User: The target is a LuxR family transcriptional regulator from Mycobacteriaceae.

Target sequence: MEESDALEELVRAHSDLERLTDELADARERRRTAAQRLIDGGRGTTWIAAQLGVTKQAVDGFVKYKQRKTHAEK

Starting minibinder: SIDWAKVIKGMNREELKELFAKQFSQALDAYETYMDIDPEISNKLYNAGEKFDKVYELFEKYEGDEGLEEIKEALLDALNAFAEVKKLIA

The predicted pose of the binder on its target:
């Protein structure tokens, strides 16, 4: 493999990782806000967990993550 | 391994709050790393987070030197729970 081809692949892969990291953060935020809207509308975390195929604790965790971060900063 | 009971024994309120903030922040960073990836590790970090939530509540409840032993007890519980999870990550 030529050095220039390896460098191009390195740069492209790093750029992809940066983009995917941002997309993951955005998707997590959209999931958190959507879950909060459902909770505000009267649904429980157990019902939401069933829709996503995850545990109730996982739902509670990603819903309250931002609030916990503010408590850690105070 | 760290003996958190010994470390926090002589700490004042400000030292306890600084340690709490640092450790809770690290636990939440770990949670962000493992959420959606490893349900067992992320669930254990969530549970440690509940213990840190209790510590936060006690800092809101008490002022000055009030309640320091209760804060130390709660913080020790949270620190030990997080330390156990860190063994699984390493």
């Amino acid at each position: 493999m030529e050095e220039s081809d390896a460098l191009e692949e390195l740069v492209r892969a790093h750029s992809d990782l940066e983009r995917l990291t941002d997309e993951l953060a955005d998707a997590r935020e959209r999931r958190r806000t959507a879950a909060q809207r459902l909770i505000d509308g009267g649904r429980g975390t157990t019902w939401i967990a069933a829709q996503l195929g995850v545990t109730k604790q996982a739902v509670d965790g990603f819903v309250k993550y931002k609030q916990r971060k503010t408590h850690a900063e105070k | 391994s760290i003996d958190w009971a010994k470390v926090i024994k002589g700490m004042n309120r400000e030292e306890l709050k600084e340690l709490f903030a640092k450790q809770f922040s690290q636990a939440l960073d770990a949670y962000e790393t493992y959420m959606d990836i490893d349900p067992e590790i992320s669930n254990k970090l969530y549970n440690a987070g509940e213990k840190f939530d209790k510590v936060y509540e006690l800092f809101e409840k008490y002022e000055g030197d009030e309640g320091l032993e209760e804060i130390k007890e709660a913080l020790l519980d949270a620190l030990n729970a997080f330390a156990e999870v860190k063994k699984l990550i390493a």

Reply: All structures and binding changes discussed here are computational predictions, not laboratory measurements.

User: The first trial puts Phe20Tyr and Phe24Trp into the binder's second helix. What happens?

Reply: Predicted affinity is about unchanged, so the starting design remains the parent, the best design so far and the basis for the next mutation. Binder Phe20 only grazes target His71, whereas Tyr20 hydrogen bonds to its backbone. Trp24 rests against target Arg68 and Ala72, as Phe24 does. These aromatic swaps seem tolerated together, without a net benefit.

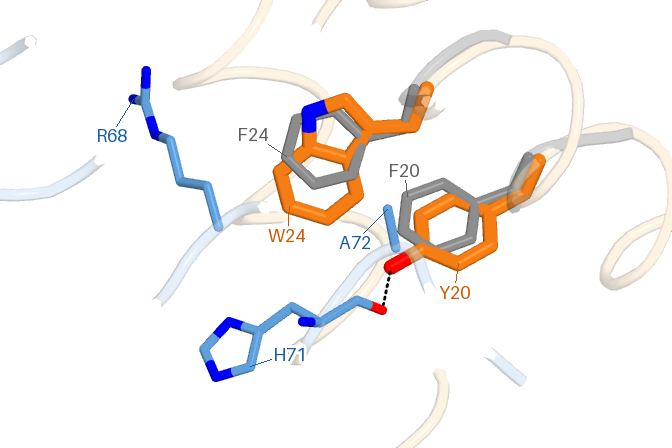
Phe20Tyr and Phe24Trp, with old side chains gray, new ones orange, and target Arg68, His71 and Ala72 blue. The close-ups each come from a single predicted structure, whose polar contacts are dashed; some don't hold up in repeat predictions, and the text doesn't count them.

User: What about Lys17Ile with Asp36Gln?

Reply: The pair underperforms badly in silico and is dropped. In the parent, Lys17 has no lasting target contact, while Asp36, in a loop, forms salt bridges with target Arg28 and Arg31. The variant cannot be placed reliably on the target. Losing the negative charge beside those arginines is the likelier cause, though neither mutation is tested alone.

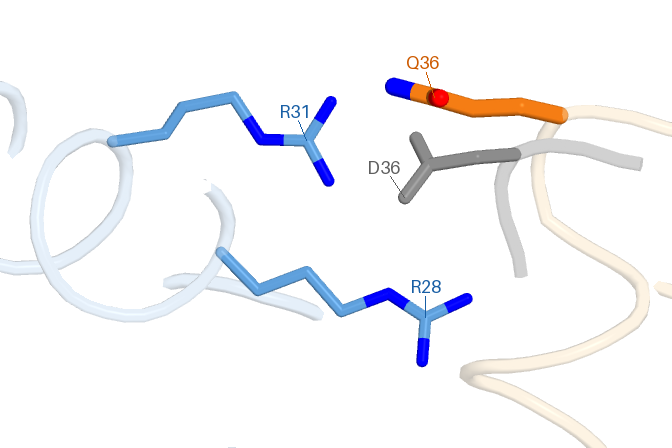
Asp36Gln with target Arg28 and Arg31.

User: And Leu28Tyr with Asp53Leu?

Reply: Predicted affinity falls sharply, and the parent stays. Binder Leu28, on helix 2, lies against target Arg68 and Lys69, while Asp53, on helix 3, touches that same arginine and forms a salt bridge with it. No dependable complex emerges for the variant. Crowding by tyrosine, loss of the charge pair, or both could be responsible.

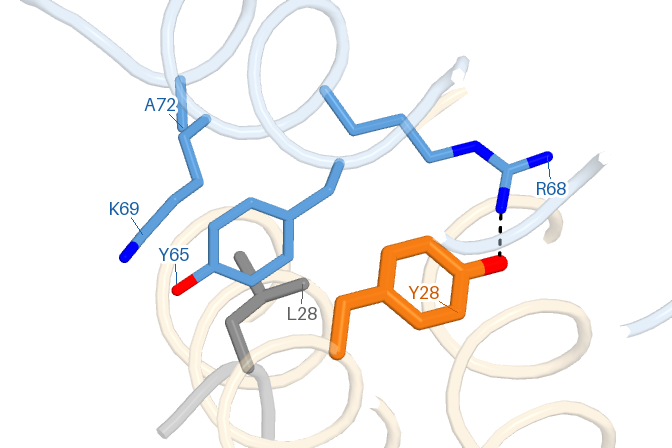
Leu28Tyr with target Tyr65, Arg68, Lys69 and Ala72.

User: How does Glu32Tyr fare?

Reply: It comes out ahead in the prediction and becomes the parent. Binder Glu32, on helix 2, leans on target Tyr65 and hydrogen bonds to it. Tyr32 gives up that bond but keeps the packing, along with a backbone hydrogen bond to target Arg28, and now also lies against that arginine. The broad ring plausibly covers this patch better than glutamate can.

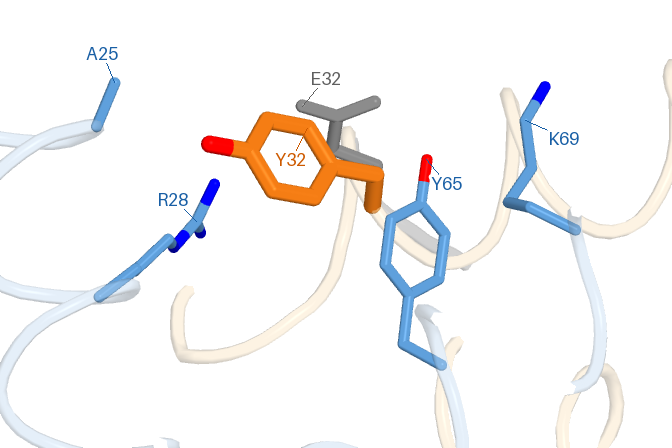
Glu32Tyr with target Ala25, Arg28, Tyr65 and Lys69.

User: What if Ala21Glu is combined with the reversal, Tyr32Glu?

Reply: That is computed to be unfavorable, so Tyr32 stays. Binder Ala21 only brushes target Ala72, while Glu21 settles against both Ala72 and Lys74. Glu32 loses the packing against target Arg28 and forms a salt bridge with target Lys69, which binder Asp29 stops doing. Given the previous trial, removing the ring probably accounts for at least part of the decline.

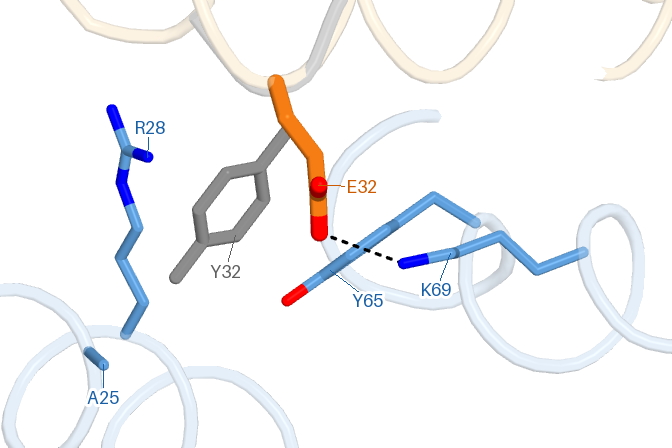
Tyr32Glu with target Ala25, Arg28, Tyr65 and Lys69.

User: What does Ile8Val do?

Reply: It comes out about level in the prediction and is not kept. Neither side chain at this position in the binder's first helix makes a persistent target contact, so trimming a carbon presumably matters little to the interface.

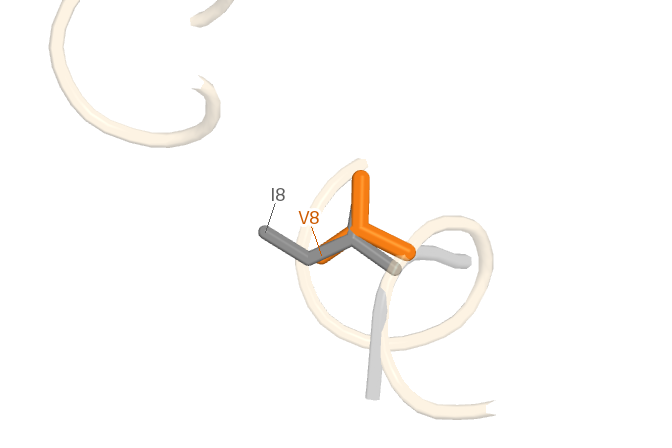
Ile8Val, with no target residue near enough to draw.

User: And Asn43Gln?

Reply: It falls far behind in the prediction and is discarded. Binder Asn43, on helix 3, hydrogen bonds to target Gln57. Glutamine offers the same amide on a longer arm, yet the variant has no trustworthy docked arrangement. The shorter reach may matter, although this contact alone hardly explains so large an effect.

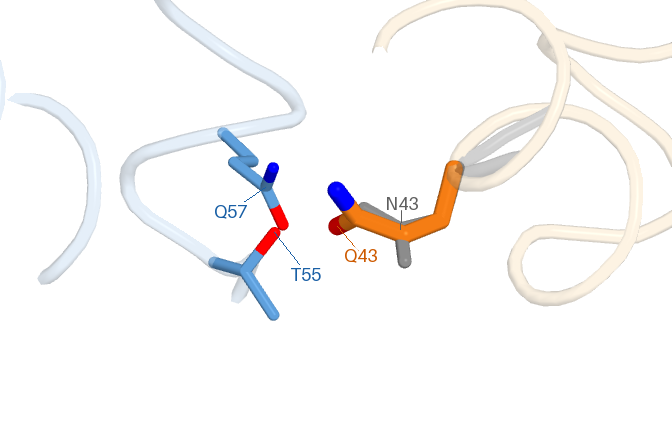
Asn43Gln, laid onto the parent's pose, with target Thr55 and Gln57.

User: How about Tyr32Gln?

Reply: Predicted affinity falls, and the parent is retained. Binder Gln32 hydrogen bonds to target Tyr65 but lacks the ring's packing against target Arg28. Hydrogen bonds also disappear from binder Met35's backbone to target Arg28 and from binder Asn47 to target Gln57. With glutamate and glutamine both trailing tyrosine, the ring seems to matter more than simply removing a charge.

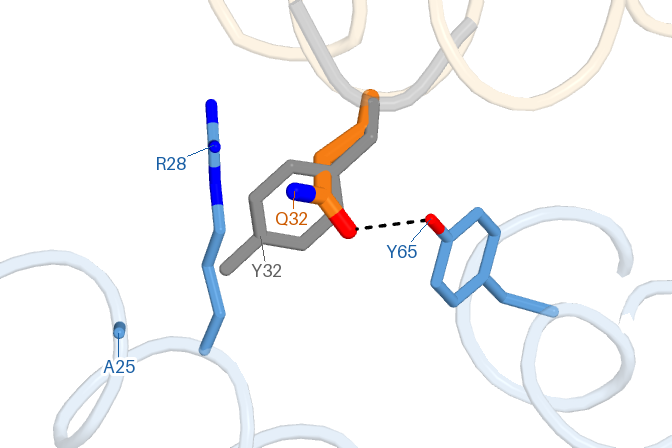
Tyr32Gln with target Ala25, Arg28 and Tyr65.

User: What happens with Phe20Asp?

Reply: It is computed to be strongly unfavorable and is set aside. Binder Phe20 makes only glancing contact with target His71, so the interface does not explain why the variant lacks a reliable placement. Since tyrosine is tolerated here in the first trial, an aromatic ring may support the binder's own fold in a way that a small, charged aspartate cannot.

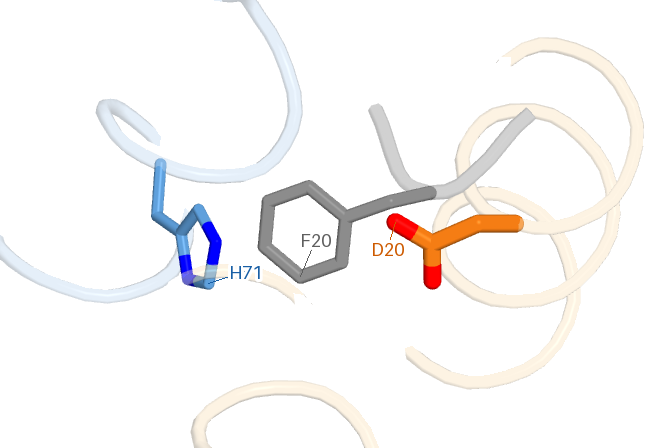
Phe20Asp with target His71.

User: And Ala21Ser?

Reply: This outperforms the parent in silico and is carried forward alongside Tyr32. Where binder Ala21 merely skims target Ala72, serine hydrogen bonds to that residue's backbone. A small hydroxyl seems well suited to reaching the main chain near the end of the target helix. The gain comes despite a lost hydrogen bond between binder Tyr46 and target Asp60.

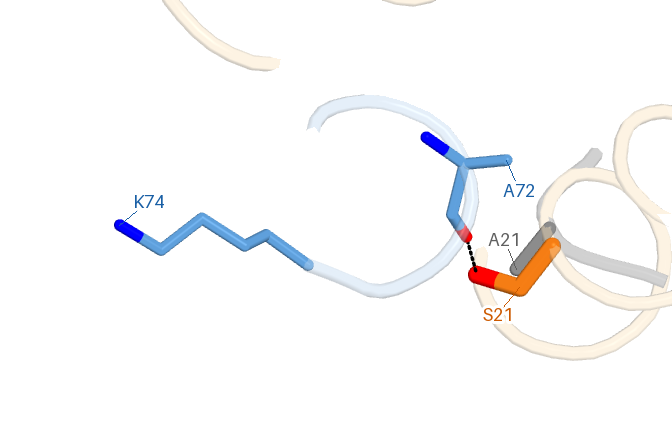
Ala21Ser with target Ala72 and Lys74.

User: What does Leu28Phe give?

Reply: Predicted affinity drops steeply, so leucine stays. In this parent, Leu28 nestles against target Tyr65, Arg68 and Lys69, and Phe28 loses the arginine contact. Binder Asp29 also loses its salt bridge to target Lys69, and binder Tyr31 its contacts with target Phe62 and Tyr65. Some new contacts form elsewhere, but the larger, rigid ring appears to unsettle its neighbors.

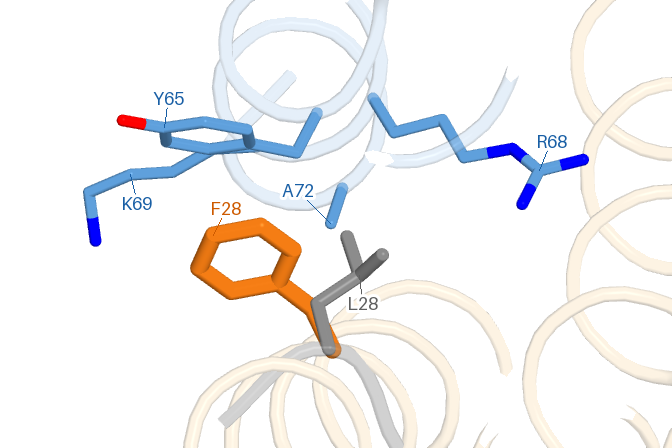
Leu28Phe with target Tyr65, Arg68, Lys69 and Ala72.

User: How do Ser21Thr and Asp53Lys do together?

Reply: They come out far behind in the prediction, and neither is kept. The parent's Ser21 bonds to the backbone of target Ala72, and its Asp53 pairs with target Arg68. The variant finds no convincing position on the target. Lysine would bring a positive charge up to that arginine, making repulsion a reasonable guess, though threonine's extra methyl could contribute.

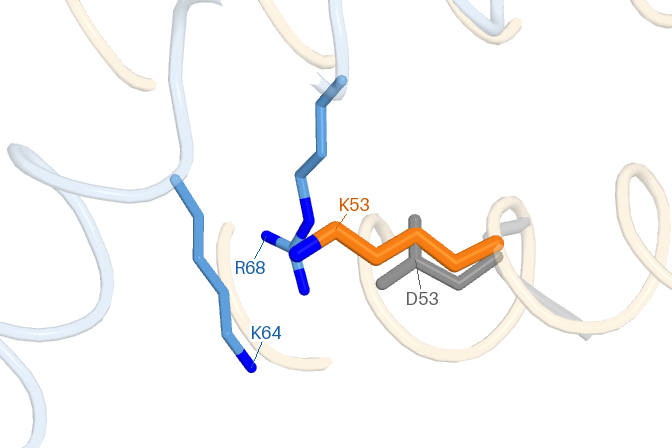
Asp53Lys, laid onto the parent's pose, with target Lys64 and Arg68.

User: What about Gly49Ile with Glu84Ala?

Reply: Predicted affinity rises, and both mutations join the parent. Binder Gly49, on helix 3, scarcely reaches target Arg68, whereas isoleucine rests against it, plausibly covering the arginine's hydrocarbon stretch. Position 84, on helix 4, has no stable target contact before or after. Binder Tyr46 regains its hydrogen bond to target Asp60, while binder Tyr31 and Asn43 lose some contacts. Ile49 offers the more visible explanation, but the trial cannot apportion credit.

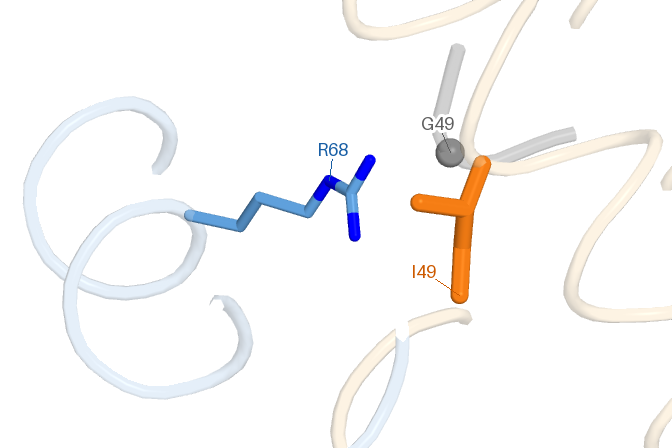
Gly49Ile with target Arg68.

User: And Lys17Ala with Ile49Trp?

Reply: The combination underperforms by a wide margin in silico, leaving the parent in place. Ala17 gives up lysine's faint contact with target Lys74. Trp49 extends beyond target Arg68 to Gly61, Lys64 and Tyr65, and binder Ser25 gains a hydrogen bond to target Lys69, but binder Phe24 comes away from Arg68. Tryptophan may be too bulky despite touching more surface, although its effect is not isolated.

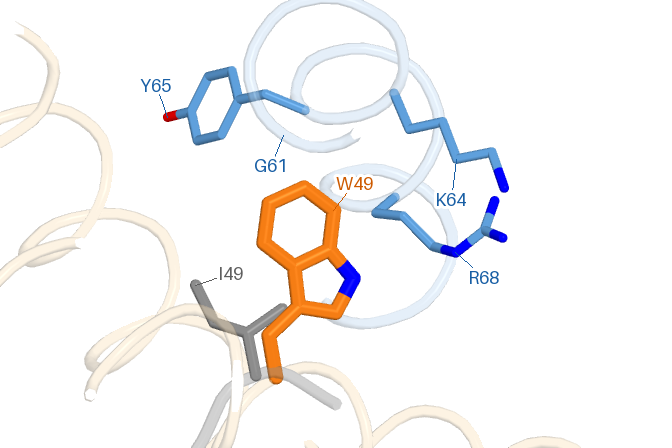
Ile49Trp with target Gly61, Lys64, Tyr65 and Arg68.

User: What comes of Leu28Phe with Ile49Leu?

Reply: This is computed to be highly unfavorable and is not adopted. Leu49 contacts target Arg68 just as isoleucine does. Phe28 keeps leucine's target partners, Arg68 and Lys69, and adds Tyr65 and Ala72. However, the binder loses Ser21's hydrogen bond, Asp29's salt bridge and Phe24's contact with target Arg68. Since Leu28Phe also fares poorly alone, it is the main suspect.

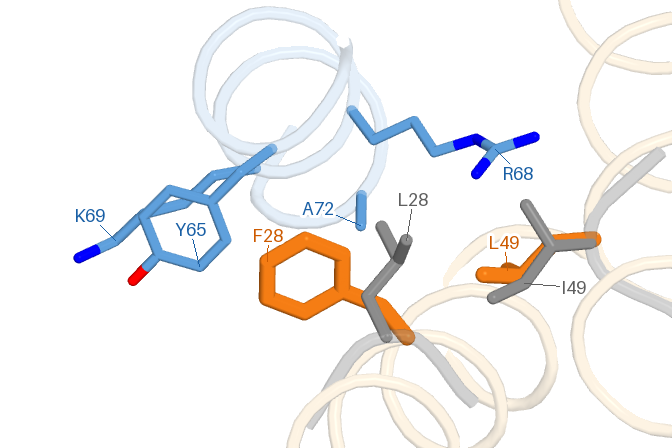
Leu28Phe and Ile49Leu with target Tyr65, Arg68, Lys69 and Ala72.

User: How about Lys17Gln with Asp36Ala?

Reply: Predicted affinity falls a long way, and the parent stands. Binder Lys17 only grazes target Lys74, but alanine cannot reproduce Asp36's salt bridges with target Arg28 and Arg31. As in the Asp36Gln trial, the modelled complex is unreliable. That points to the carboxylate, with the caveat that both trials also change Lys17, and every variant lacking that lysine does badly.

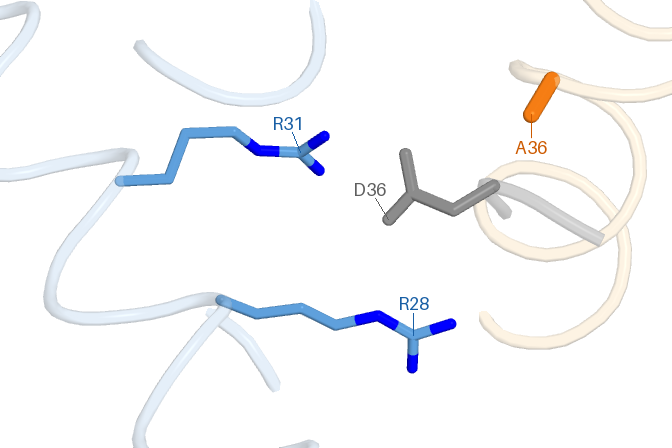
Asp36Ala with target Arg28 and Arg31.

User: And Phe24Tyr with Tyr31Trp?

Reply: The pair comes out behind in the prediction and is dropped. On binder helix 2, Tyr24 adds target His71 to phenylalanine's contacts with Arg68 and Ala72. Trp31 reaches target Phe62 and Tyr65 as well as Gly61, against which Tyr31 sits. New hydrogen bonds also appear elsewhere, so the contacts do not explain the decline.

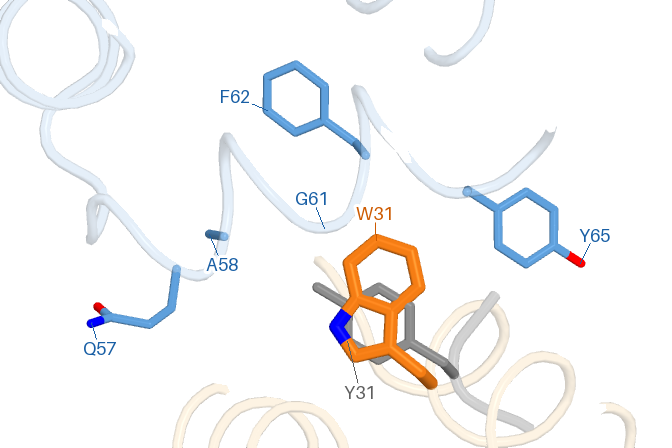
Tyr31Trp with target Gln57, Ala58, Gly61, Phe62 and Tyr65.

User: Which design is best overall?

Reply: The one carrying Ala21Ser, Glu32Tyr, Gly49Ile and Glu84Ala. It far outperforms the starting design in silico, and its interface is predicted with confidence.

Final sequence: SIDWAKVIKGMNREELKELFSKQFSQALDAYYTYMDIDPEISNKLYNAIEKFDKVYELFEKYEGDEGLEEIKEALLDALNAFAAVKKLIA

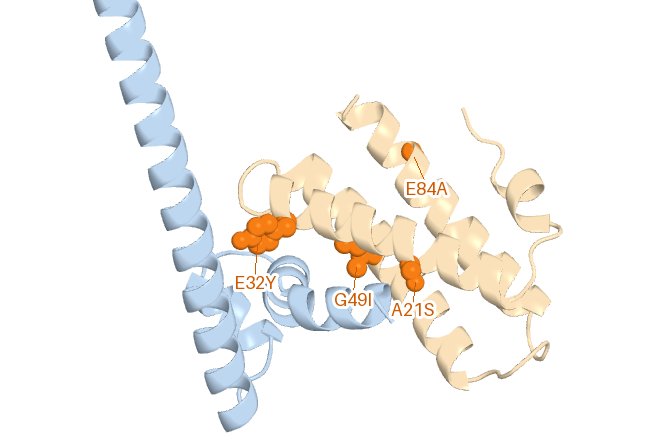
The whole final complex, with the target pale blue, the binder pale orange, and side chains that differ from the start as orange spheres.

User: What does this target want from a binder?

Reply: The predictions favor acidic side chains facing the target's basic ones: binder Asp36 with target Arg28 and Arg31, Asp29 with target Lys69, and Asp53 with target Arg68.

Around those pairs, they favor well-fitted nonpolar and aromatic surface. Binder Phe24, Leu28 and Ile49 gather around target Arg68, with medium aliphatic side chains apparently best at 28 and 49. An aromatic Tyr32 spans target Arg28 and Tyr65, and a small, polar Ser21 reaches the backbone of target Ala72. Binder Tyr31, Met35, Tyr46 and Tyr56 complete the modelled interface, though the last three are never varied.

The predictions argue against large rings at binder position 28, lengthening Asn43, or putting aspartate at 20. Paired mutations also suggest avoiding tryptophan at 49 and keeping the acids at 36 and 53. Extra contact alone is a poor guide, especially when a bigger side chain comes at the cost of its neighbors' interactions.